# Shaping a minibinder for a HigA antidote protein

How can one small protein suit a surface that mixes greasy side chains, acidic and basic patches, and exposed loop backbone? This site on a HigA family addiction module antidote protein from Parabacteroides poses that problem.

Target sequence: MGNLGYSFIPYHPGELLKEELECRKIKQKDFALKIGISTTLLNDILNAKRPVTAEFALLMEAALGINADLLVKMQARYTMQVARANEKNQTRWQKIREICASLL

Starting binder, 74 residues: SDEEEAREMLEEFLQLAAQSAERVREAKRRGTPEGEEAYIAFLSRYKHYSEHSPPSQQPAYRREARKMKRIYNQ

Here is the predicted structure of the unmutated complex.
Amino acid sequence: MGNLGYSFIPYHPGELLKEELECRKIKQKDFALKIGISTTLLNDILNAKRPVTAEFALLMEAALGINADLLVKMQARYTMQVARANEKNQTRWQKIREICASLL
Amino acid sequence: SDEEEAREMLEEFLQLAAQSAERVREAKRRGTPEGEEAYIAFLSRYKHYSEHSPPSQQPAYRREARKMKRIYNQ
């Protein structure tokens, strides 16, 4: 049950996490070192270049207390929103619809 | 004007944020999971409105995001 006006704006769970680290005044390099992951991996996720996996979400829950189920749900919603908005996907779906319409 | 349009956008955002807050509070009172949907929807609106807002209004948007975070995590 999303709100009609702006449920289409993608919000990657990494954005929530980045804002949380900033709010707690935790530097990304220090955090990555402390939890044992590469700074590049962490930065990529926080900047929406890589997905939040379930394992990463559980790591964030352990480290920051942020609900892992929320992060996973946000990632799934983001992935769908980006995919639906992608022009290459829309062209692909239209082609599939045309092909499958002939099978009816 | 640009200033009046920005003020109208902020007012619209605040109204929508209040609706999200009520849905989160209601979900918590009922012990149901619908609060997550309301919170995620709020975050999407927050991103959209704040990215189109003048710098002078950004503290107001951040204040609402912090308020919603507290409500959701309570």

Every structure and outcome here is computed, and none is confirmed by experiment. All changes are in the binder, and each mutant is made from, and compared with, the best design so far.

## 1. E12A + E37L + L43I

Binder E12 grazes target Y6, E37 forms a salt bridge with target R77, and L43 rests against target Y11 and M74. What verdict would you give these changes?

Unfavourable; predicted binding goes down. No reliable binding arrangement emerges, so blaming the lost charge at 37 is only a guess.

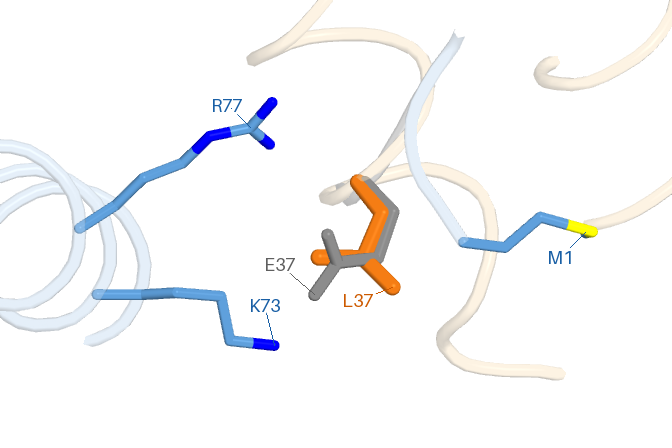
E37L laid onto the earlier pose, with the old side chain gray, the new one orange, and target M1, K73 and R77 blue. Only one of the repeated predictions is pictured each time, with dashes for its possible hydrogen bonds; the text goes by what most predictions agree on, which may be fewer bonds.

## 2. K69T + N73L

On binder helix 3, K69 pairs with target E20, while N73 has no steady partner. With only these changes, would binding remain the same?

No, it is predicted to increase greatly, and both carry forward. L73 meets target I66, while T69 only brushes target L16 and E20. The binder shifts, and its R62 pairs with target E22. The new hydrophobic contact and the repositioning may both help.

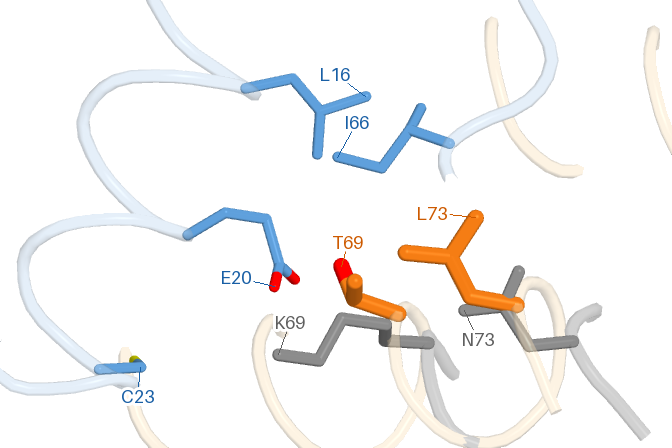
K69T + N73L beside target L16, E20, C23 and I66.

## 3. E36D + S44Q

On helix 2, E36 touches target L70 and pairs with target K73, while S44 hydrogen-bonds to the backbone of target I9. What's the verdict?

Favourable: modelled binding improves, and both changes stay. D36 keeps both partners, while Q44 lies against target F8 and hydrogen-bonds to target Q81. Glutamine's longer reach plausibly contributes.

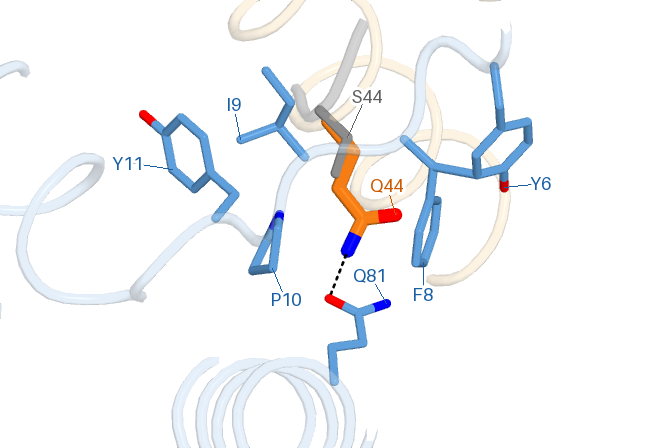
S44Q near target F8, I9 and Q81.

## 4. R66Y + Y72A

Binder R66 pairs with target E19 and touches target C23, and Y72 rests on target L70. Which way does affinity shift?

Neither way; predicted affinity is about unchanged, and the mutant is set aside. Y66 retains only target C23, and A72 has no steady contact, suggesting that the lost interactions are dispensable here.

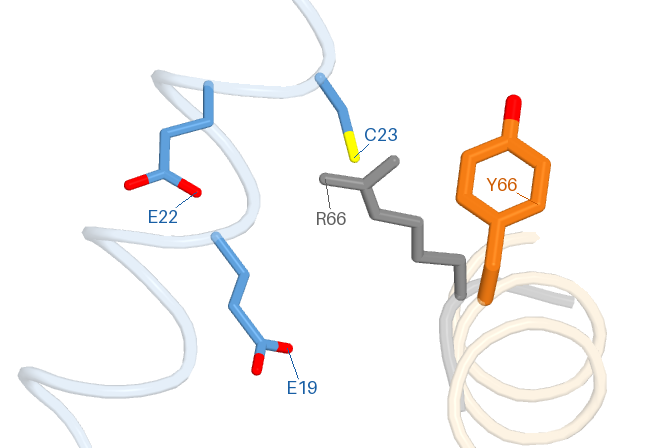
R66Y beside target E19, E22 and C23.

## 5. I40Y + H48Q

Binder I40 nestles among target L70, K73, M74 and R77, while H48 touches target S7 and I9. Do these changes undermine the best design so far?

Yes, predicted binding falls sharply. Y40 keeps only target M74 and R77, and Q48 skims the target loop. A bulky ring may fit poorly where branched isoleucine sits, though neither change is tested alone.

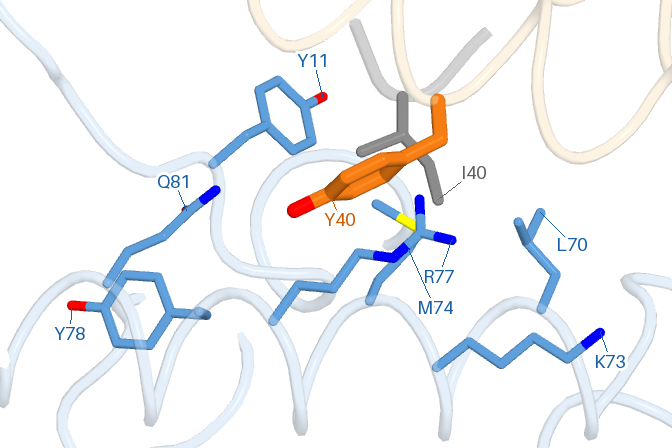
I40Y among target L70, K73, M74 and R77.

## 6. Y39R + R70H

Binder Y39 lies against target L16 and L70. Binder R70 pairs with target E20 but sits near the positive target R24. Would these changes make the binder better?

Probably not; it looks far worse, with no dependable placement on the target. Putting a charge against two leucines is a plausible cause, as is losing the salt bridge.

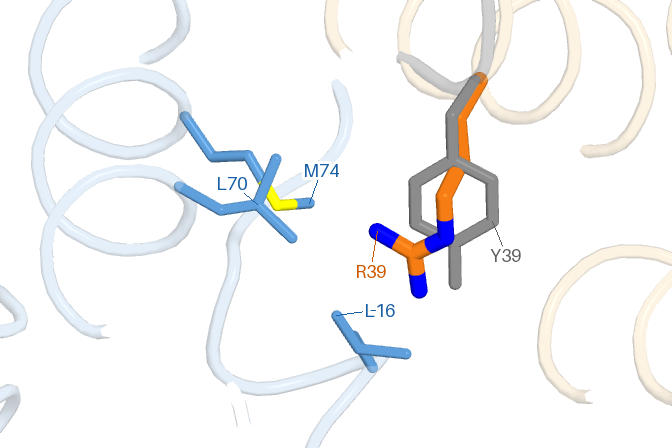
Y39R laid onto the earlier pose, with target L16, L70 and M74.

## 7. Y39T + I40Q + K47W

Binder Y39 and I40 cover the patch around target L70. K47 touches target I9 and Y11, hydrogen-bonds to the target P10 backbone and pairs with target E15. How would you judge this mutant?

Very unfavourable; expected binding drops steeply, and the complex cannot be modelled with confidence. Removing hydrophobic surface and a well-paired charge together probably costs too much.

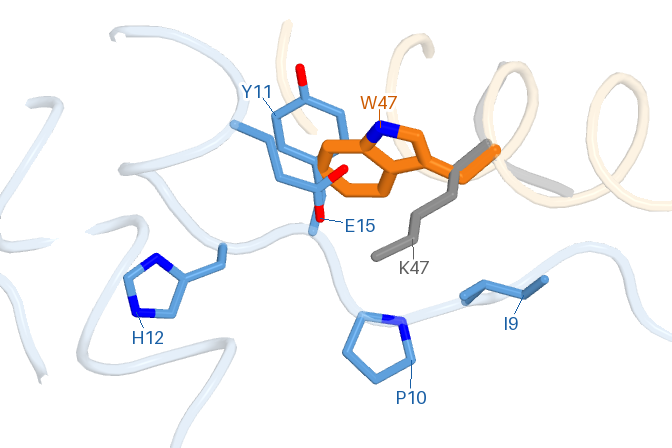
K47W laid onto the earlier pose, with target I9, P10, Y11 and E15.

## 8. E37D + Y39F

Binder E37 pairs with target R77, and Y39 contacts target L16 and L70. If these were the only differences, would binding stay the same?

No, it is predicted to increase, and both changes are kept. D37 pairs with target K73 and R77, while binder D36 gives up its salt bridge. F39 retains both leucines. The shorter acid may sit better, and shedding a hydroxyl may suit the greasy patch.

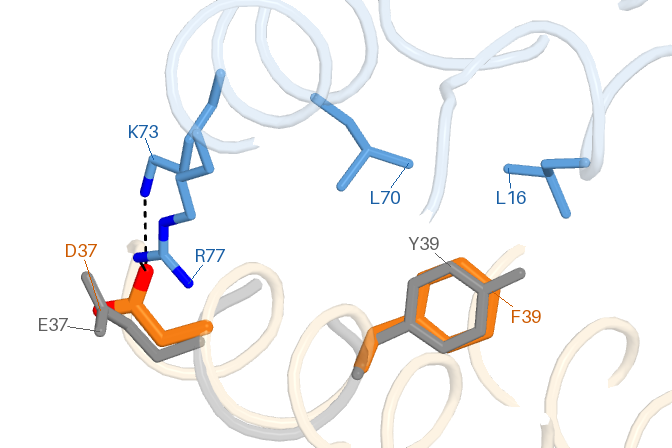
E37D + Y39F with target L16, L70, K73 and R77.

## 9. H48I + Y72I

Binder H48 now touches target Y6 and I9, and Y72 touches target L70. In which direction does affinity move?

In neither; computed affinity holds about level, and the changes are dropped. I48 lies along target S7, F8 and I9, while I72 hardly reaches target L70. Gains and losses may cancel, or both may be small.

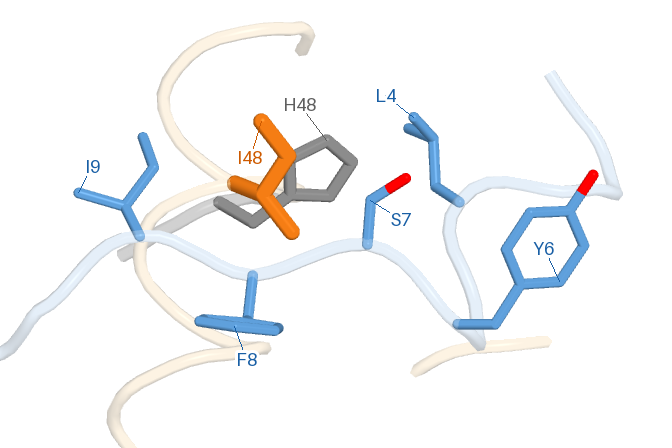
H48I beside target Y6, S7, F8 and I9.

## 10. F39Y + K47Q

Binder F39 sits against target L16 and L70, while K47 engages target I9, Y11, E15 and the P10 backbone. Does this mutant undermine what already works?

Yes, severely, in the prediction. The binder shifts, though Y39 keeps both leucines. Q47 loses the backbone bond and trades the salt bridge to target E15 for a hydrogen bond. The missing charge probably matters, and the restored hydroxyl may too.

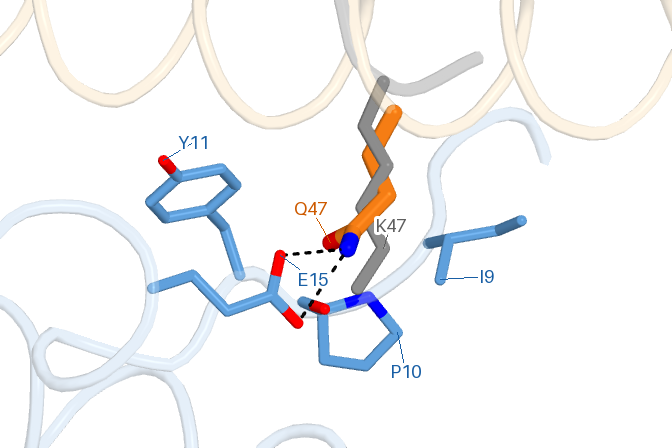
K47Q with target I9, P10, Y11 and E15.

## 11. F39M + L43H

Binder F39 spans target L16 and L70, and L43 touches target Y11. Would these changes improve the binder?

Probably not; modelled binding looks worse. M39 reaches only target L70, while H43 contacts target Y11, L16 and M74. Despite its extra contacts, polar histidine may be ill suited to these largely nonpolar neighbours.

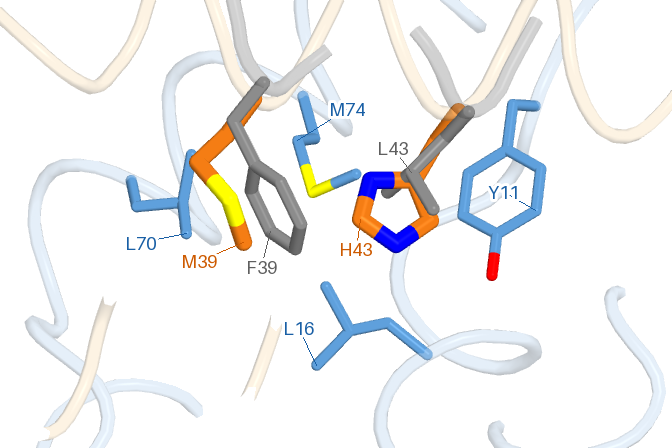
F39M + L43H among target Y11, L16, L70 and M74.

## 12. D37Y + R62N

Binder D37 pairs with target K73 and R77, and binder R62 with target E19 and E22. What's the verdict on neutralising both?

Unfavourable, with weaker predicted binding. Y37 merely leans on target K73, and N62 has no steady partner. Binder D36 regains its bridge to target K73, apparently too little to replace the lost charge pairs.

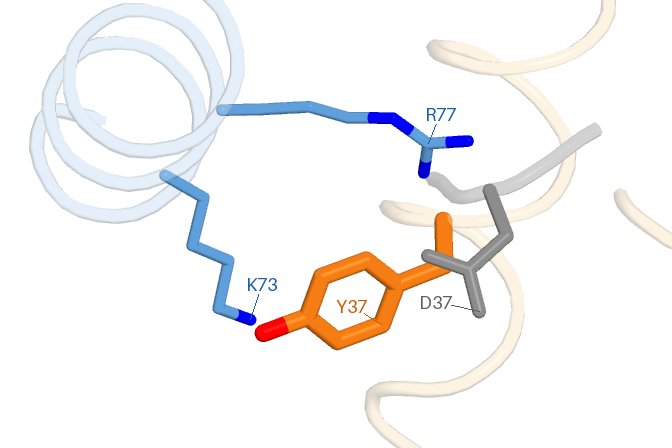
D37Y beside target K73 and R77.

## 13. D36E + T69K

Binder D36 touches target L70, and T69 grazes target L16 and E20. Which way does restoring the starting residues shift affinity?

Downward; predicted affinity drops a long way. E36 pairs with target K73 and K69 with target E19, but binder R62 and R66 lose their salt bridges. Lysine may compete with these arginines for the acidic patch.

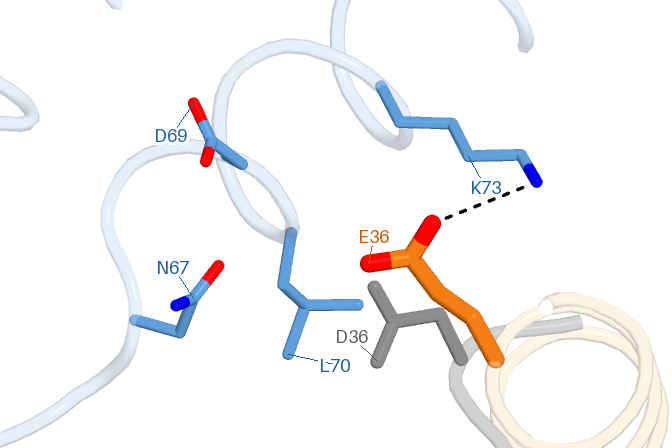
D36E near target N67, D69, L70 and K73.

## 14. H48G + H52R + Y72Q

Binder H48 touches target Y6 and I9, H52 has no steady contact, and Y72 rests on target L70. Do these changes undermine the best design so far?

No, they build on it: predicted binding improves, and all three carry forward. G48 and R52 only skim the target loop, and Q72 still touches target L70. Binder Q44 gains a backbone-to-backbone hydrogen bond with target I9, perhaps because glycine makes room. That bond also appears in mutant 9 without benefit, so the contacts do not fully explain the gain.

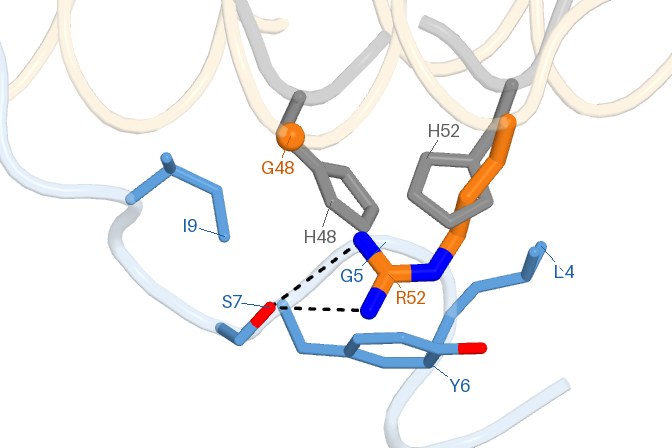
H48G + H52R beside target G5, Y6, S7 and I9.

## 15. F39Q + R66Y

Binder F39 contacts target L16 and L70, while R66 engages target E19 and C23. Would this mutant be better?

Probably not; predicted binding looks weaker. Q39 scarcely reaches target L70, and Y66 keeps only target C23. Since mutant 4 tolerates R66Y, losing the ring at 39 is the likelier cause.

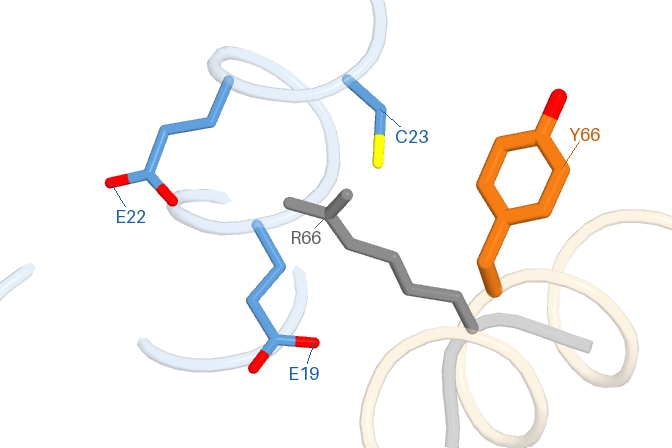
R66Y with target E19, E22 and C23.

## 16. R45A + R62K

Binder R45 lies against target F8, and R62 pairs with target E19 and E22. What verdict would you give?

Neutral; computed binding is about flat, and neither change is kept. A45 just brushes target F8, while K62 still pairs with target E19. Keeping a positive charge there may be enough.

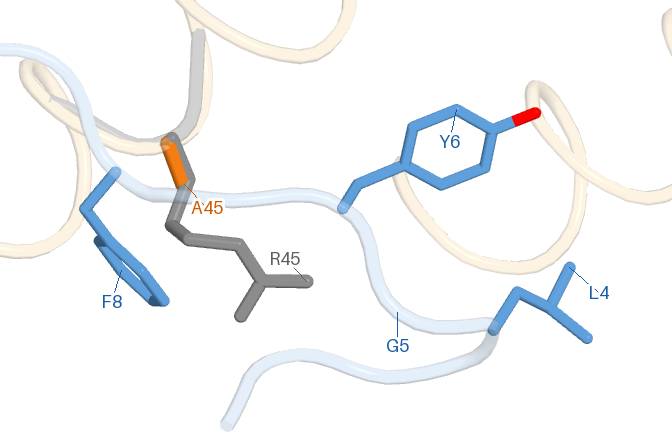
R45A near target L4, G5, Y6 and F8.

## The resulting design

The overall best is mutant 14, predicted to bind far better than the start. It carries E36D + E37D + Y39F + S44Q + H48G + H52R + K69T + Y72Q + N73L.

Final sequence: SDEEEAREMLEEFLQLAAQSAERVREAKRRGTPEGDDAFIAFLQRYKGYSERSPPSQQPAYRREARKMTRIQLQ

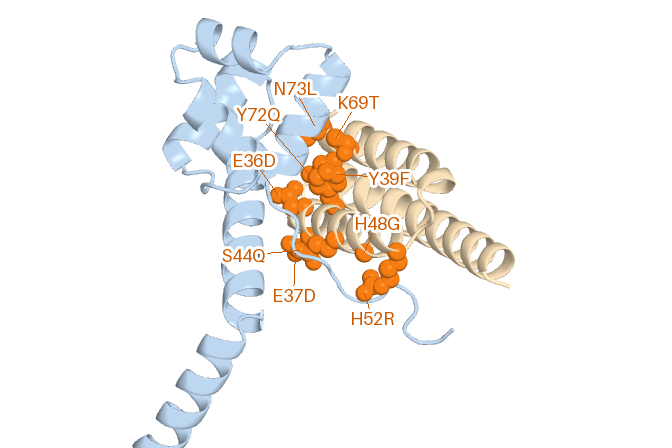
The final complex, with the target pale blue, the binder pale orange and side chains that differ from the start as orange spheres.

## What this target wants

Because the changes come in groups, each position's role is an inference. The predictions favour a nonpolar centre on binder helix 2: F39 against target L16 and L70, I40 against target L70 and M74, and L43 against target Y11. On helix 3, they favour leucine at 73 facing target I66, with compact threonine at 69.

Around that centre, they favour complementary charges: binder D37 for target K73 and R77, binder K47 for target E15, and arginine or lysine at 62 for target E19. Binder Q44 adds hydrogen bonds to target Q81 and the I9 backbone. Binder positions 45, 48 and 72 appear more forgiving.

The predictions argue against polar or charged residues at binder position 39, bulky or polar ones at 40, neutralising 37, 47 or 62, and lysine at 69.